Reshaping a minibinder against the enterocin A immunity protein

The surface covered by this binder was a stretch of helices and loops on the Enterococcus enterocin A immunity protein, mixing aliphatic and aromatic patches with polar and charged side chains. The binder had 75 residues in three helices, with the first supplying most of the contacts. All structures and binding outcomes here were computed, and none was measured.

Target sequence: MGNAAEEKVLLLLQGIEENLAKEATATKVYSILKSAIIELSAPKIHGLQFKALLHDLLQKINIEIGLNGLKLDDDSQNKWNELEALYFEGLGSWAKSTTLARVLGSQQ

Starting binder: SDEEDAEYAYYYFKRLILLYFAYYEEDGEEEDEDDEKRVIRKIIKFFKRLKKEAKDKKIRRILDFLIGELEEALD

In silico complex, binder last:
Amino acid sequence: MGNAAEEKVLLLLQGIEENLAKEATATKVYSILKSAIIELSAPKIHGLQFKALLHDLLQKINIEIGLNGLKLDDDSQNKWNELEALYFEGLGSWAKSTTLARVLGSQQ
Amino acid sequence: SDEEDAEYAYYYFKRLILLYFAYYEEDGEEEDEDDEKRVIRKIIKFFKRLKKEAKDKKIRRILDFLIGELEEALD
């Protein structure tokens, strides 16, 4: 992930943090996000270290949404979706996988 | 509604699959069938752990469905 994309990710996360700060001061999600922004903002954190920290954050929040029913406001949800789109640009050759397409297109 | 909650969970669990593939993508290397299967095995292990934490029957059913689809991809 390049420096320009990293800067966009941080701006999106800061926007989500700002929205959450207005609604609740003690939520688990706010605490997770606040800690992640501090780590990702550290001057030496770029490239693979940034990707690893961002992956951990994205995983934690997707779990909260899918498993525990986390609800973001509309603005925060839009920012989250844009952030994930930036991360998924890193799929590389996996974007053409027929196996992945089948699993993601499956119906229950 | 229950249908909306299930659809929401299903969408985000599929996003977790994408997260794993994006994380394990190696720059400058071609990915082959063995590399793909290694990532799939990691995802199956992860979803089995999530299932242990899931209390809602609908959520557990969705995880079971996705685990089954991923296991078929390993054949």
């Amino acid at each position: 992930m390049g420096n320009a994309a990293e800067e966009k990710v941080l701006l999106l996360l800061q926007g989500i943090e700002e929205n959450l700060a207005k609604e609740a001061t003690a939520t688990k999600v706010y605490s997770i996000l606040k800690s992640a922004i501090i780590e990702l903002s550290a001057p030496k954190i770029h490239g693979l270290q940034f990707k690893a920290l961002l992956h951990d954050l994205l995983q934690k929040i997707n779990i909260e949404i899918g498993l525990n029913g986390l609800k973001l406001d509309d603005d925060s949800q839009n920012k989250w979706n844009e952030l994930e789109a930036l991360y998924f640009e890193g799929l590389g050759s996996w974007a053409k996988s027929t196996t992945l397409a089948r699993v993601l297109g499956s119906q229950q | 509604s229950d249908e909306e909650d299930a659809e929401y969970a299903y969408y985000y669990f599929k996003r977790l699959i994408l997260l794993y593939f994006a994380y394990y993508e190696e720059d400058g290397e071609e990915e082959d069938e063995d590399d793909e299967k290694r990532v799939i095995r990691k995802i199956i292990k992860f979803f089995k752990r999530l299932k242990k934490e899931a209390k809602d029957k609908k959520i557990r059913r969705i995880l079971d469905f996705l685990i089954g689809e991923l296991e078929e991809a390993l054949d």

Each round made substitutions in the baseline, meaning the best binder up to that point, and was compared with it.

Round 1. Y8G with A73Y made the modelled interaction weaker, and both were dropped. In helix 1, Tyr8 had rested on target Ile65 and hydrogen-bonded to Gln77, whereas glycine kept no stable contact. In helix 3, Ala73 had only grazed target Thr99, while tyrosine reached Thr99, Arg102 and Val103. Losing a side chain and putting flexible glycine in a helix may have outweighed that gain.

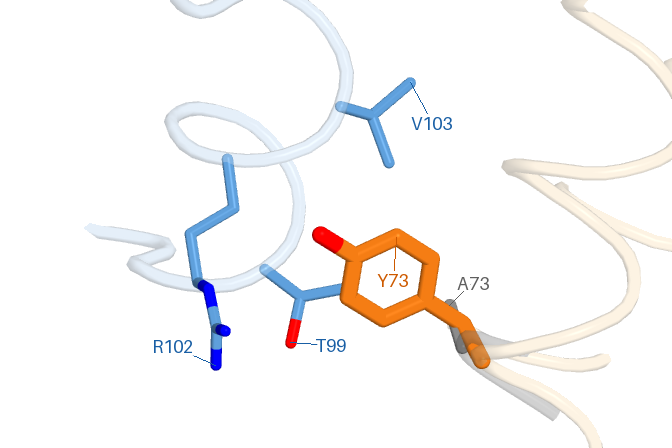
A73Y beside target Thr99, Arg102 and Val103, with the old side chain gray, the new one orange and target residues blue. Throughout, dashed lines are the polar contacts of just the one model drawn; only those that persist from model to model count as bonds in the text.

Round 2. Y8H alone left predicted binding essentially unchanged, so the baseline stood. Histidine still lay against target Ile65 and exchanged the Gln77 hydrogen bond for one to the Leu70 backbone. Either polar ring apparently suited this spot.

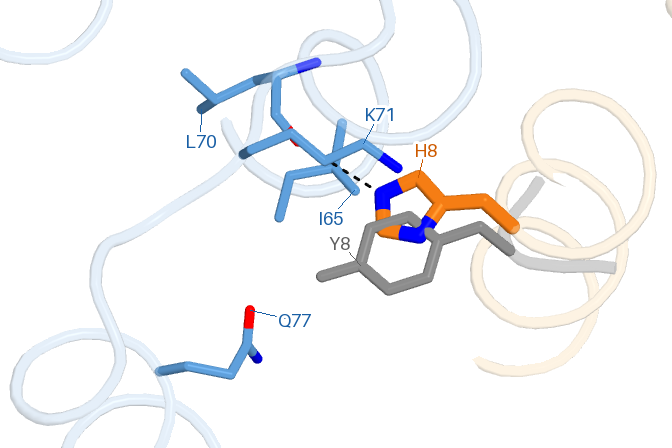
Y8H with target Ile65, Leu70, Lys71 and Gln77.

Round 3. Pairing Y8H with L50F lowered predicted affinity, and the pair was discarded. His8 behaved much as before, also touching target Lys71. In helix 2, Phe50 met target Ile63 just as leucine had, while neighboring binder Phe46 lost contact with Gln59. Since Y8H alone had been neutral, the bulkier Phe50 was the likelier cause.

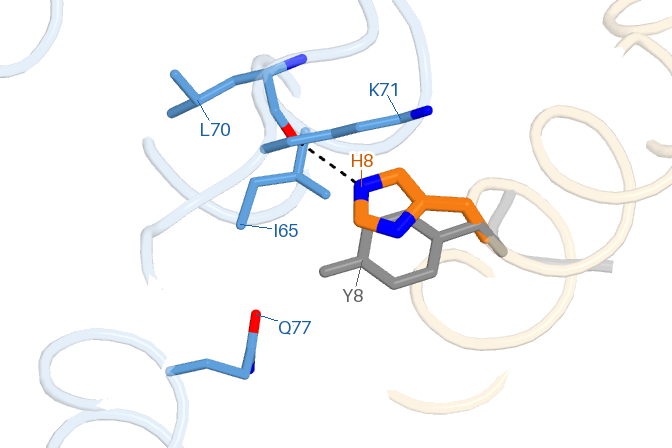
Y8H near target Ile65, Leu70, Lys71 and Gln77.

Round 4. A22F plus F65Y was disfavored by the calculation and set aside. Ala22, late in helix 1, had touched target Tyr87 and Leu91. Phenylalanine spread onto Phe88 and Gly90 too, but lost the backbone hydrogen bond to Lys51. In helix 3, Phe65 had lain along target Ser106, Gln107 and Gln108, and tyrosine held none of them steadily. Either loss could have mattered.

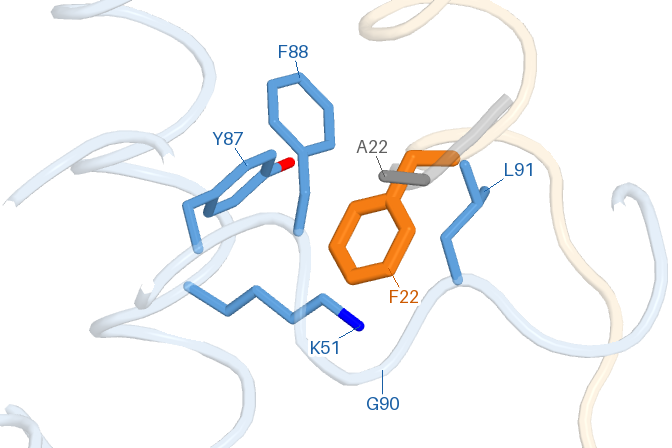
A22F among target Lys51, Tyr87, Phe88, Gly90 and Leu91.

Round 5. With F46L, the modelled interface improved, giving a new baseline. Phe46 in helix 2 had pressed against target Gln59 and Ile63, which leucine only brushed. However, binder Leu16 now reached Ile63, and binder Glu25 gained hydrogen bonds to the target backbone at Gly92 and Ser93. The smaller side chain may have let the binder settle better.

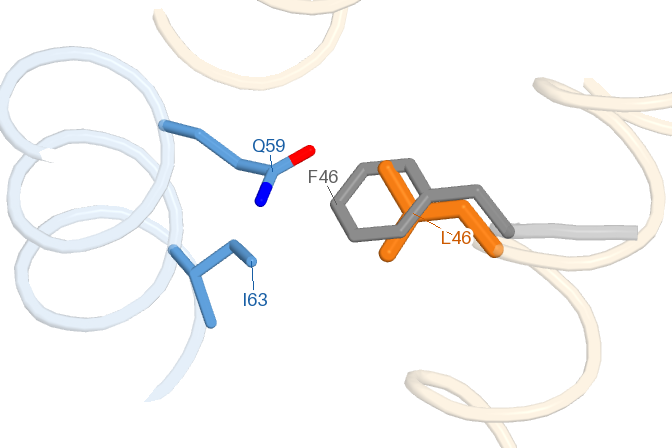
F46L next to target Gln59 and Ile63.

Round 6. L50F on its own sharply reduced predicted binding and was not kept. Both side chains contacted target Ile63 and Leu67, but binder Leu16 lost Ile63 and Glu25 lost backbone hydrogen bonds to target Gly92 and Trp94. Together with round 3, this suggested that a ring crowded the site.

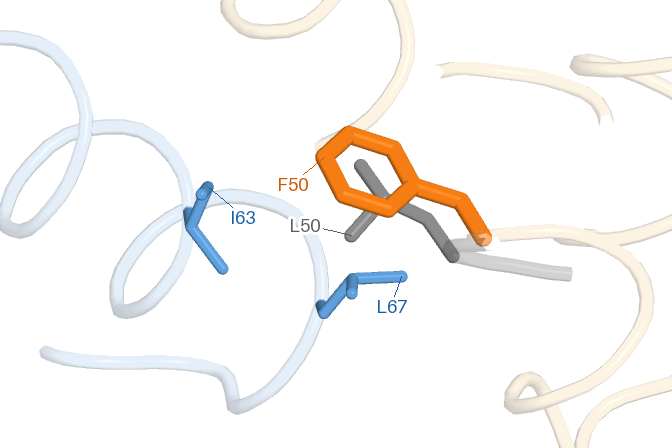
L50F against target Ile63 and Leu67.

Round 7. After Y8W and E25D, predicted affinity was about the same, as the baseline remained in place. Tryptophan gave up Tyr8's contacts with target Ile65 and Lys71. In the binder's loop, the shorter Asp25 retained the target Gly92 hydrogen bond and Trp94 packing but shed glutamate's other contacts. The contacts did not explain why these losses cost so little.

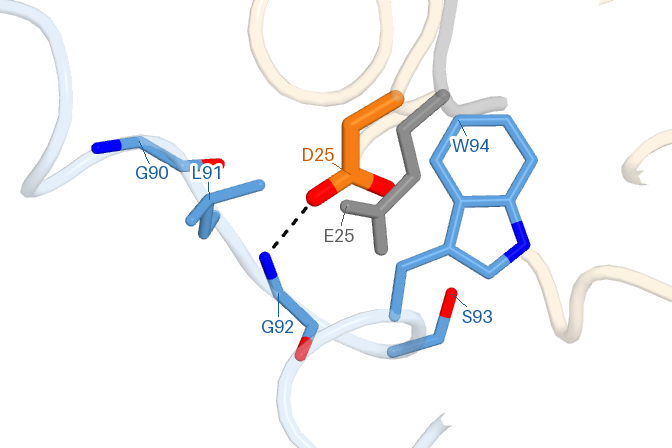
E25D beside the target segment from Gly90 to Trp94.

Round 8. The modelled interface deteriorated with L18A and E36K, so neither was retained. Leu18 in helix 1 had spanned target Phe88 and Leu104, but alanine reached only Phe88. In helix 2, Lys36 stayed on target Trp94 without glutamate's hydrogen bond to Ser97. Thinner hydrophobic packing, the missing bond or both could have been responsible.

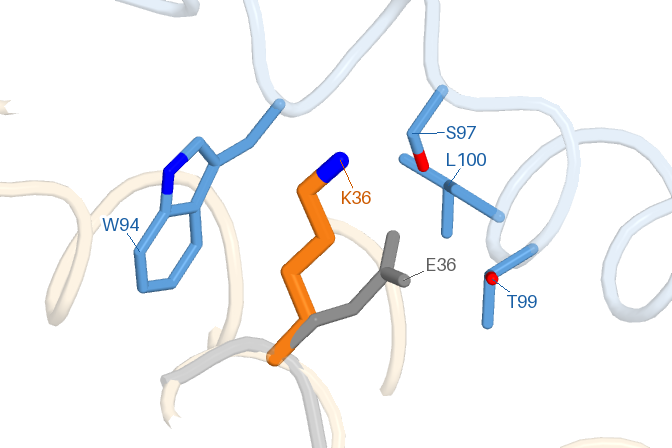
E36K with target Trp94, Ser97, Thr99 and Leu100.

Round 9. Y8H together with A22E raised predicted affinity, and both entered the baseline. His8 kept tyrosine's packing on target Ile65 and added a hydrogen bond to its backbone. Glu22 replaced alanine's backbone bond to target Lys51 with a salt bridge and lay against Tyr87 and Phe88, despite the like charge of nearby Glu89. Glu22 was the probable contributor, although Y8H had been neutral only on an earlier baseline.

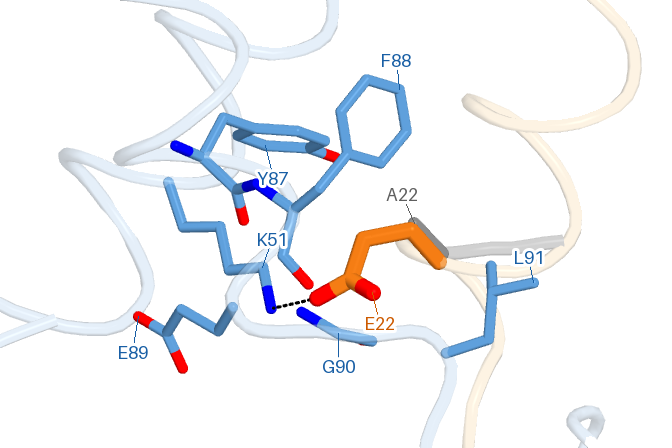
A22E with target Lys51 and the segment from Tyr87 to Leu91.

Round 10. E22Q and F65K made the modelled interaction much weaker and were rejected. Neutral Gln22 lost the salt bridge to target Lys51, though it hydrogen-bonded to the Tyr87 and Leu91 backbones. Lys65 lost phenylalanine's hold on target Ser106 through Gln108, and binder Tyr10 also let go of that tail. The two effects could not be separated.

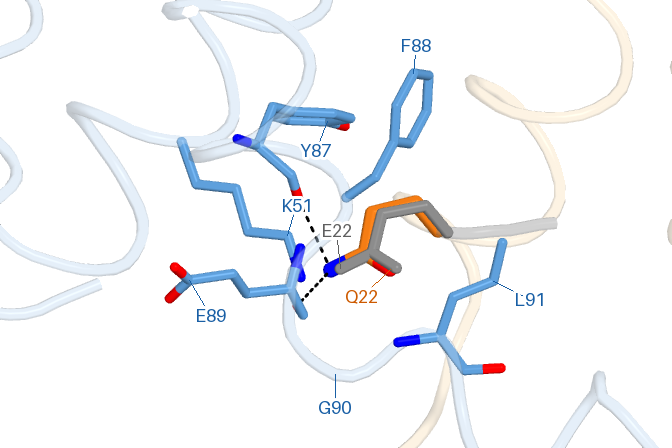
E22Q with target Lys51 and the segment from Tyr87 to Leu91.

Round 11. L46K combined with F65I was strongly disfavored by the calculation, leaving the baseline as it was. Leu46 had skimmed target Gln59 and Ile63, while lysine skimmed only Gln59, perhaps placing charge too near a hydrophobic patch. Ile65 of the binder failed to hold the target's tail, and binder Tyr10 again detached. Phenylalanine seemed to fit there particularly well, though it was never replaced alone.

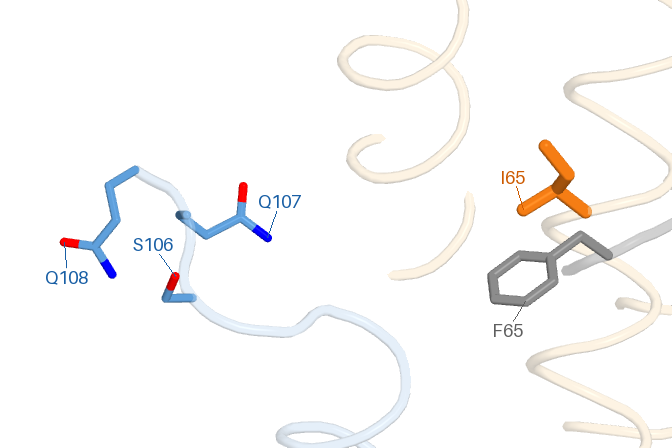
F65I near target Ser106, Gln107 and Gln108.

Round 12. Predicted affinity was far lower with R15E, which was discarded. Arg15, midway along helix 1, had formed a salt bridge with target Glu84, whereas glutamate instead touched His55. Reversing the charge probably turned attraction into repulsion.

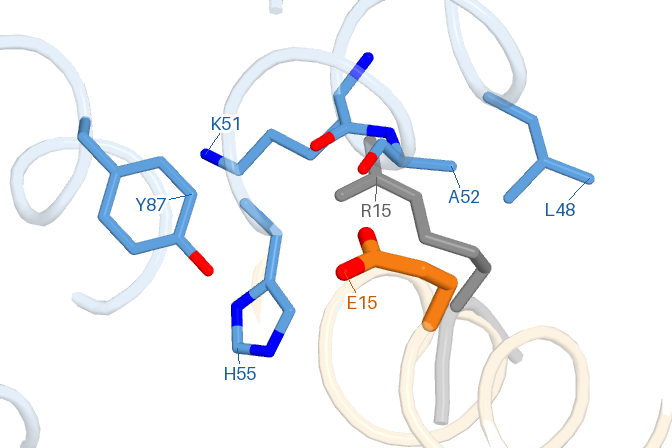
R15E with the old binder laid onto the new pose, showing target Leu48, Lys51, Ala52, His55 and Tyr87.

Round 13. Y20E and L50V improved predicted binding and were carried forward. Tyr20 in helix 1 had leaned on target His55 and Gln59, hydrogen-bonding only to Gln59, while glutamate bonded to both. Val50 touched target Ile63 and Leu67, where leucine in this baseline had touched only Ile63. Better polar pairing and less bulk may both have helped. Binder Glu22 lost its salt bridge to target Lys51, suggesting that bridge was dispensable.

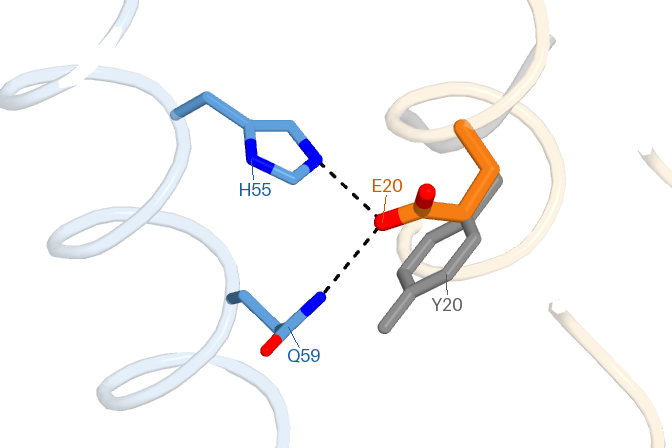
Y20E facing target His55 and Gln59.

Round 14. Y23R with L70E made little difference to the modelled interaction, and neither was adopted. At the end of helix 1, Arg23 gave up tyrosine's packing on target Lys51 and Ala52 but hydrogen-bonded to His55. In helix 3, Glu70 traded leucine's contact with target Val103 for a salt bridge to Arg102. Polar gains may have balanced the packing losses.

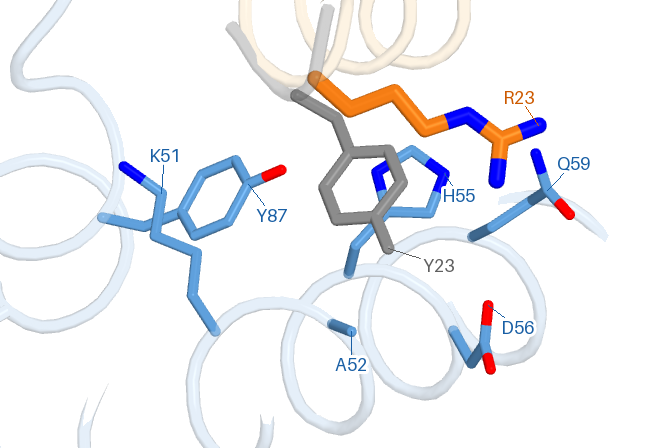
Y23R with target Lys51, Ala52, His55, Asp56, Gln59 and Tyr87.

Round 15. Predicted binding held roughly level with H8R and E31F, so the baseline stayed. Arg8 still contacted target Ile65 and Gly69, hydrogen-bonding to the Ile65 and Gly66 backbones instead of Leu70. In the binder's loop, Phe31 remained on target Trp94, as glutamate had, and bonded to Ser93 through its backbone. Both positions appeared tolerant.

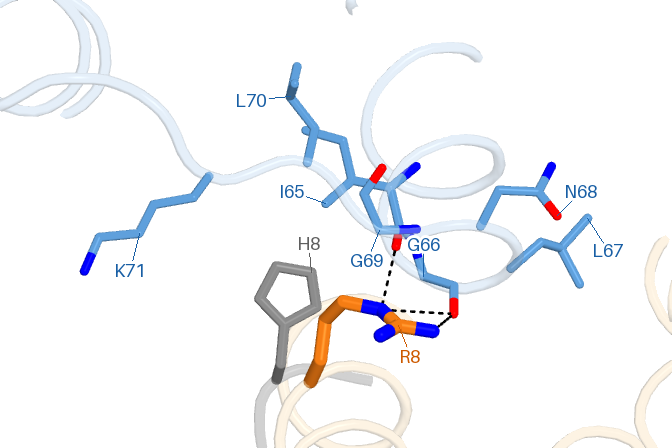
H8R along the target segment from Ile65 to Lys71.

Round 16. The modelled interaction got stronger with L16V and E36F, and both were kept. In helix 1, Val16 retained target Asn62 but lost leucine's contacts with Gln59 and Ile63. Phe36 gave up the hydrogen bond to target Ser97 and covered Trp94, Thr99 and Leu100. An aromatic ring plausibly suited that largely hydrophobic patch, although neither substitution was tested alone.

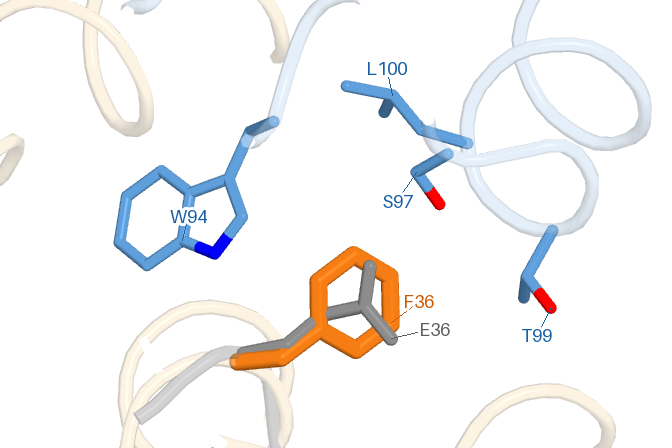
E36F with target Trp94, Ser97, Thr99 and Leu100.

That design was the best overall, carrying Y8H, L16V, Y20E, A22E, E36F, F46L and L50V. Its interface was confidently modelled, and its predicted binding was far better than the starting binder's.

Final binder: SDEEDAEHAYYYFKRVILLEFEYYEEDGEEEDEDDFKRVIRKIIKLFKRVKKEAKDKKIRRILDFLIGELEEALD

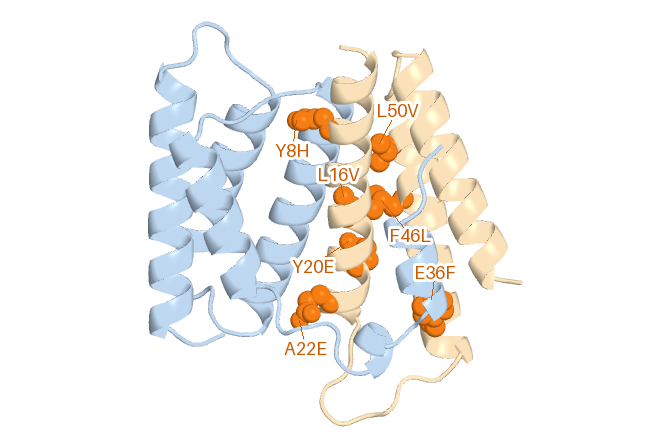
The final complex, with the target pale blue, the binder pale orange and side chains that differ from the start as orange spheres.

For this target, the predictions favored a first helix that paired Arg15 with target Glu84 and laid hydrophobic Leu18, Leu19 and Phe21 across target Tyr87, Phe88, Trp94 and Leu104. The best models had glutamate at binder position 20 for target His55 and Gln59, and at 22 beside the Glu89 to Leu91 backbone. They also had phenylalanine at 36 for the target's Trp94 patch and at 65 for its tail. Modest aliphatic side chains were favored at binder positions 46 and 50, facing target Ile63, while position 8 accepted several large residues.

The clearest things to avoid were glutamate at 15 and phenylalanine at 50. Replacing Phe65, or shrinking position 8 to glycine or 18 to alanine, was also disfavored in the predictions, though only ever alongside another substitution.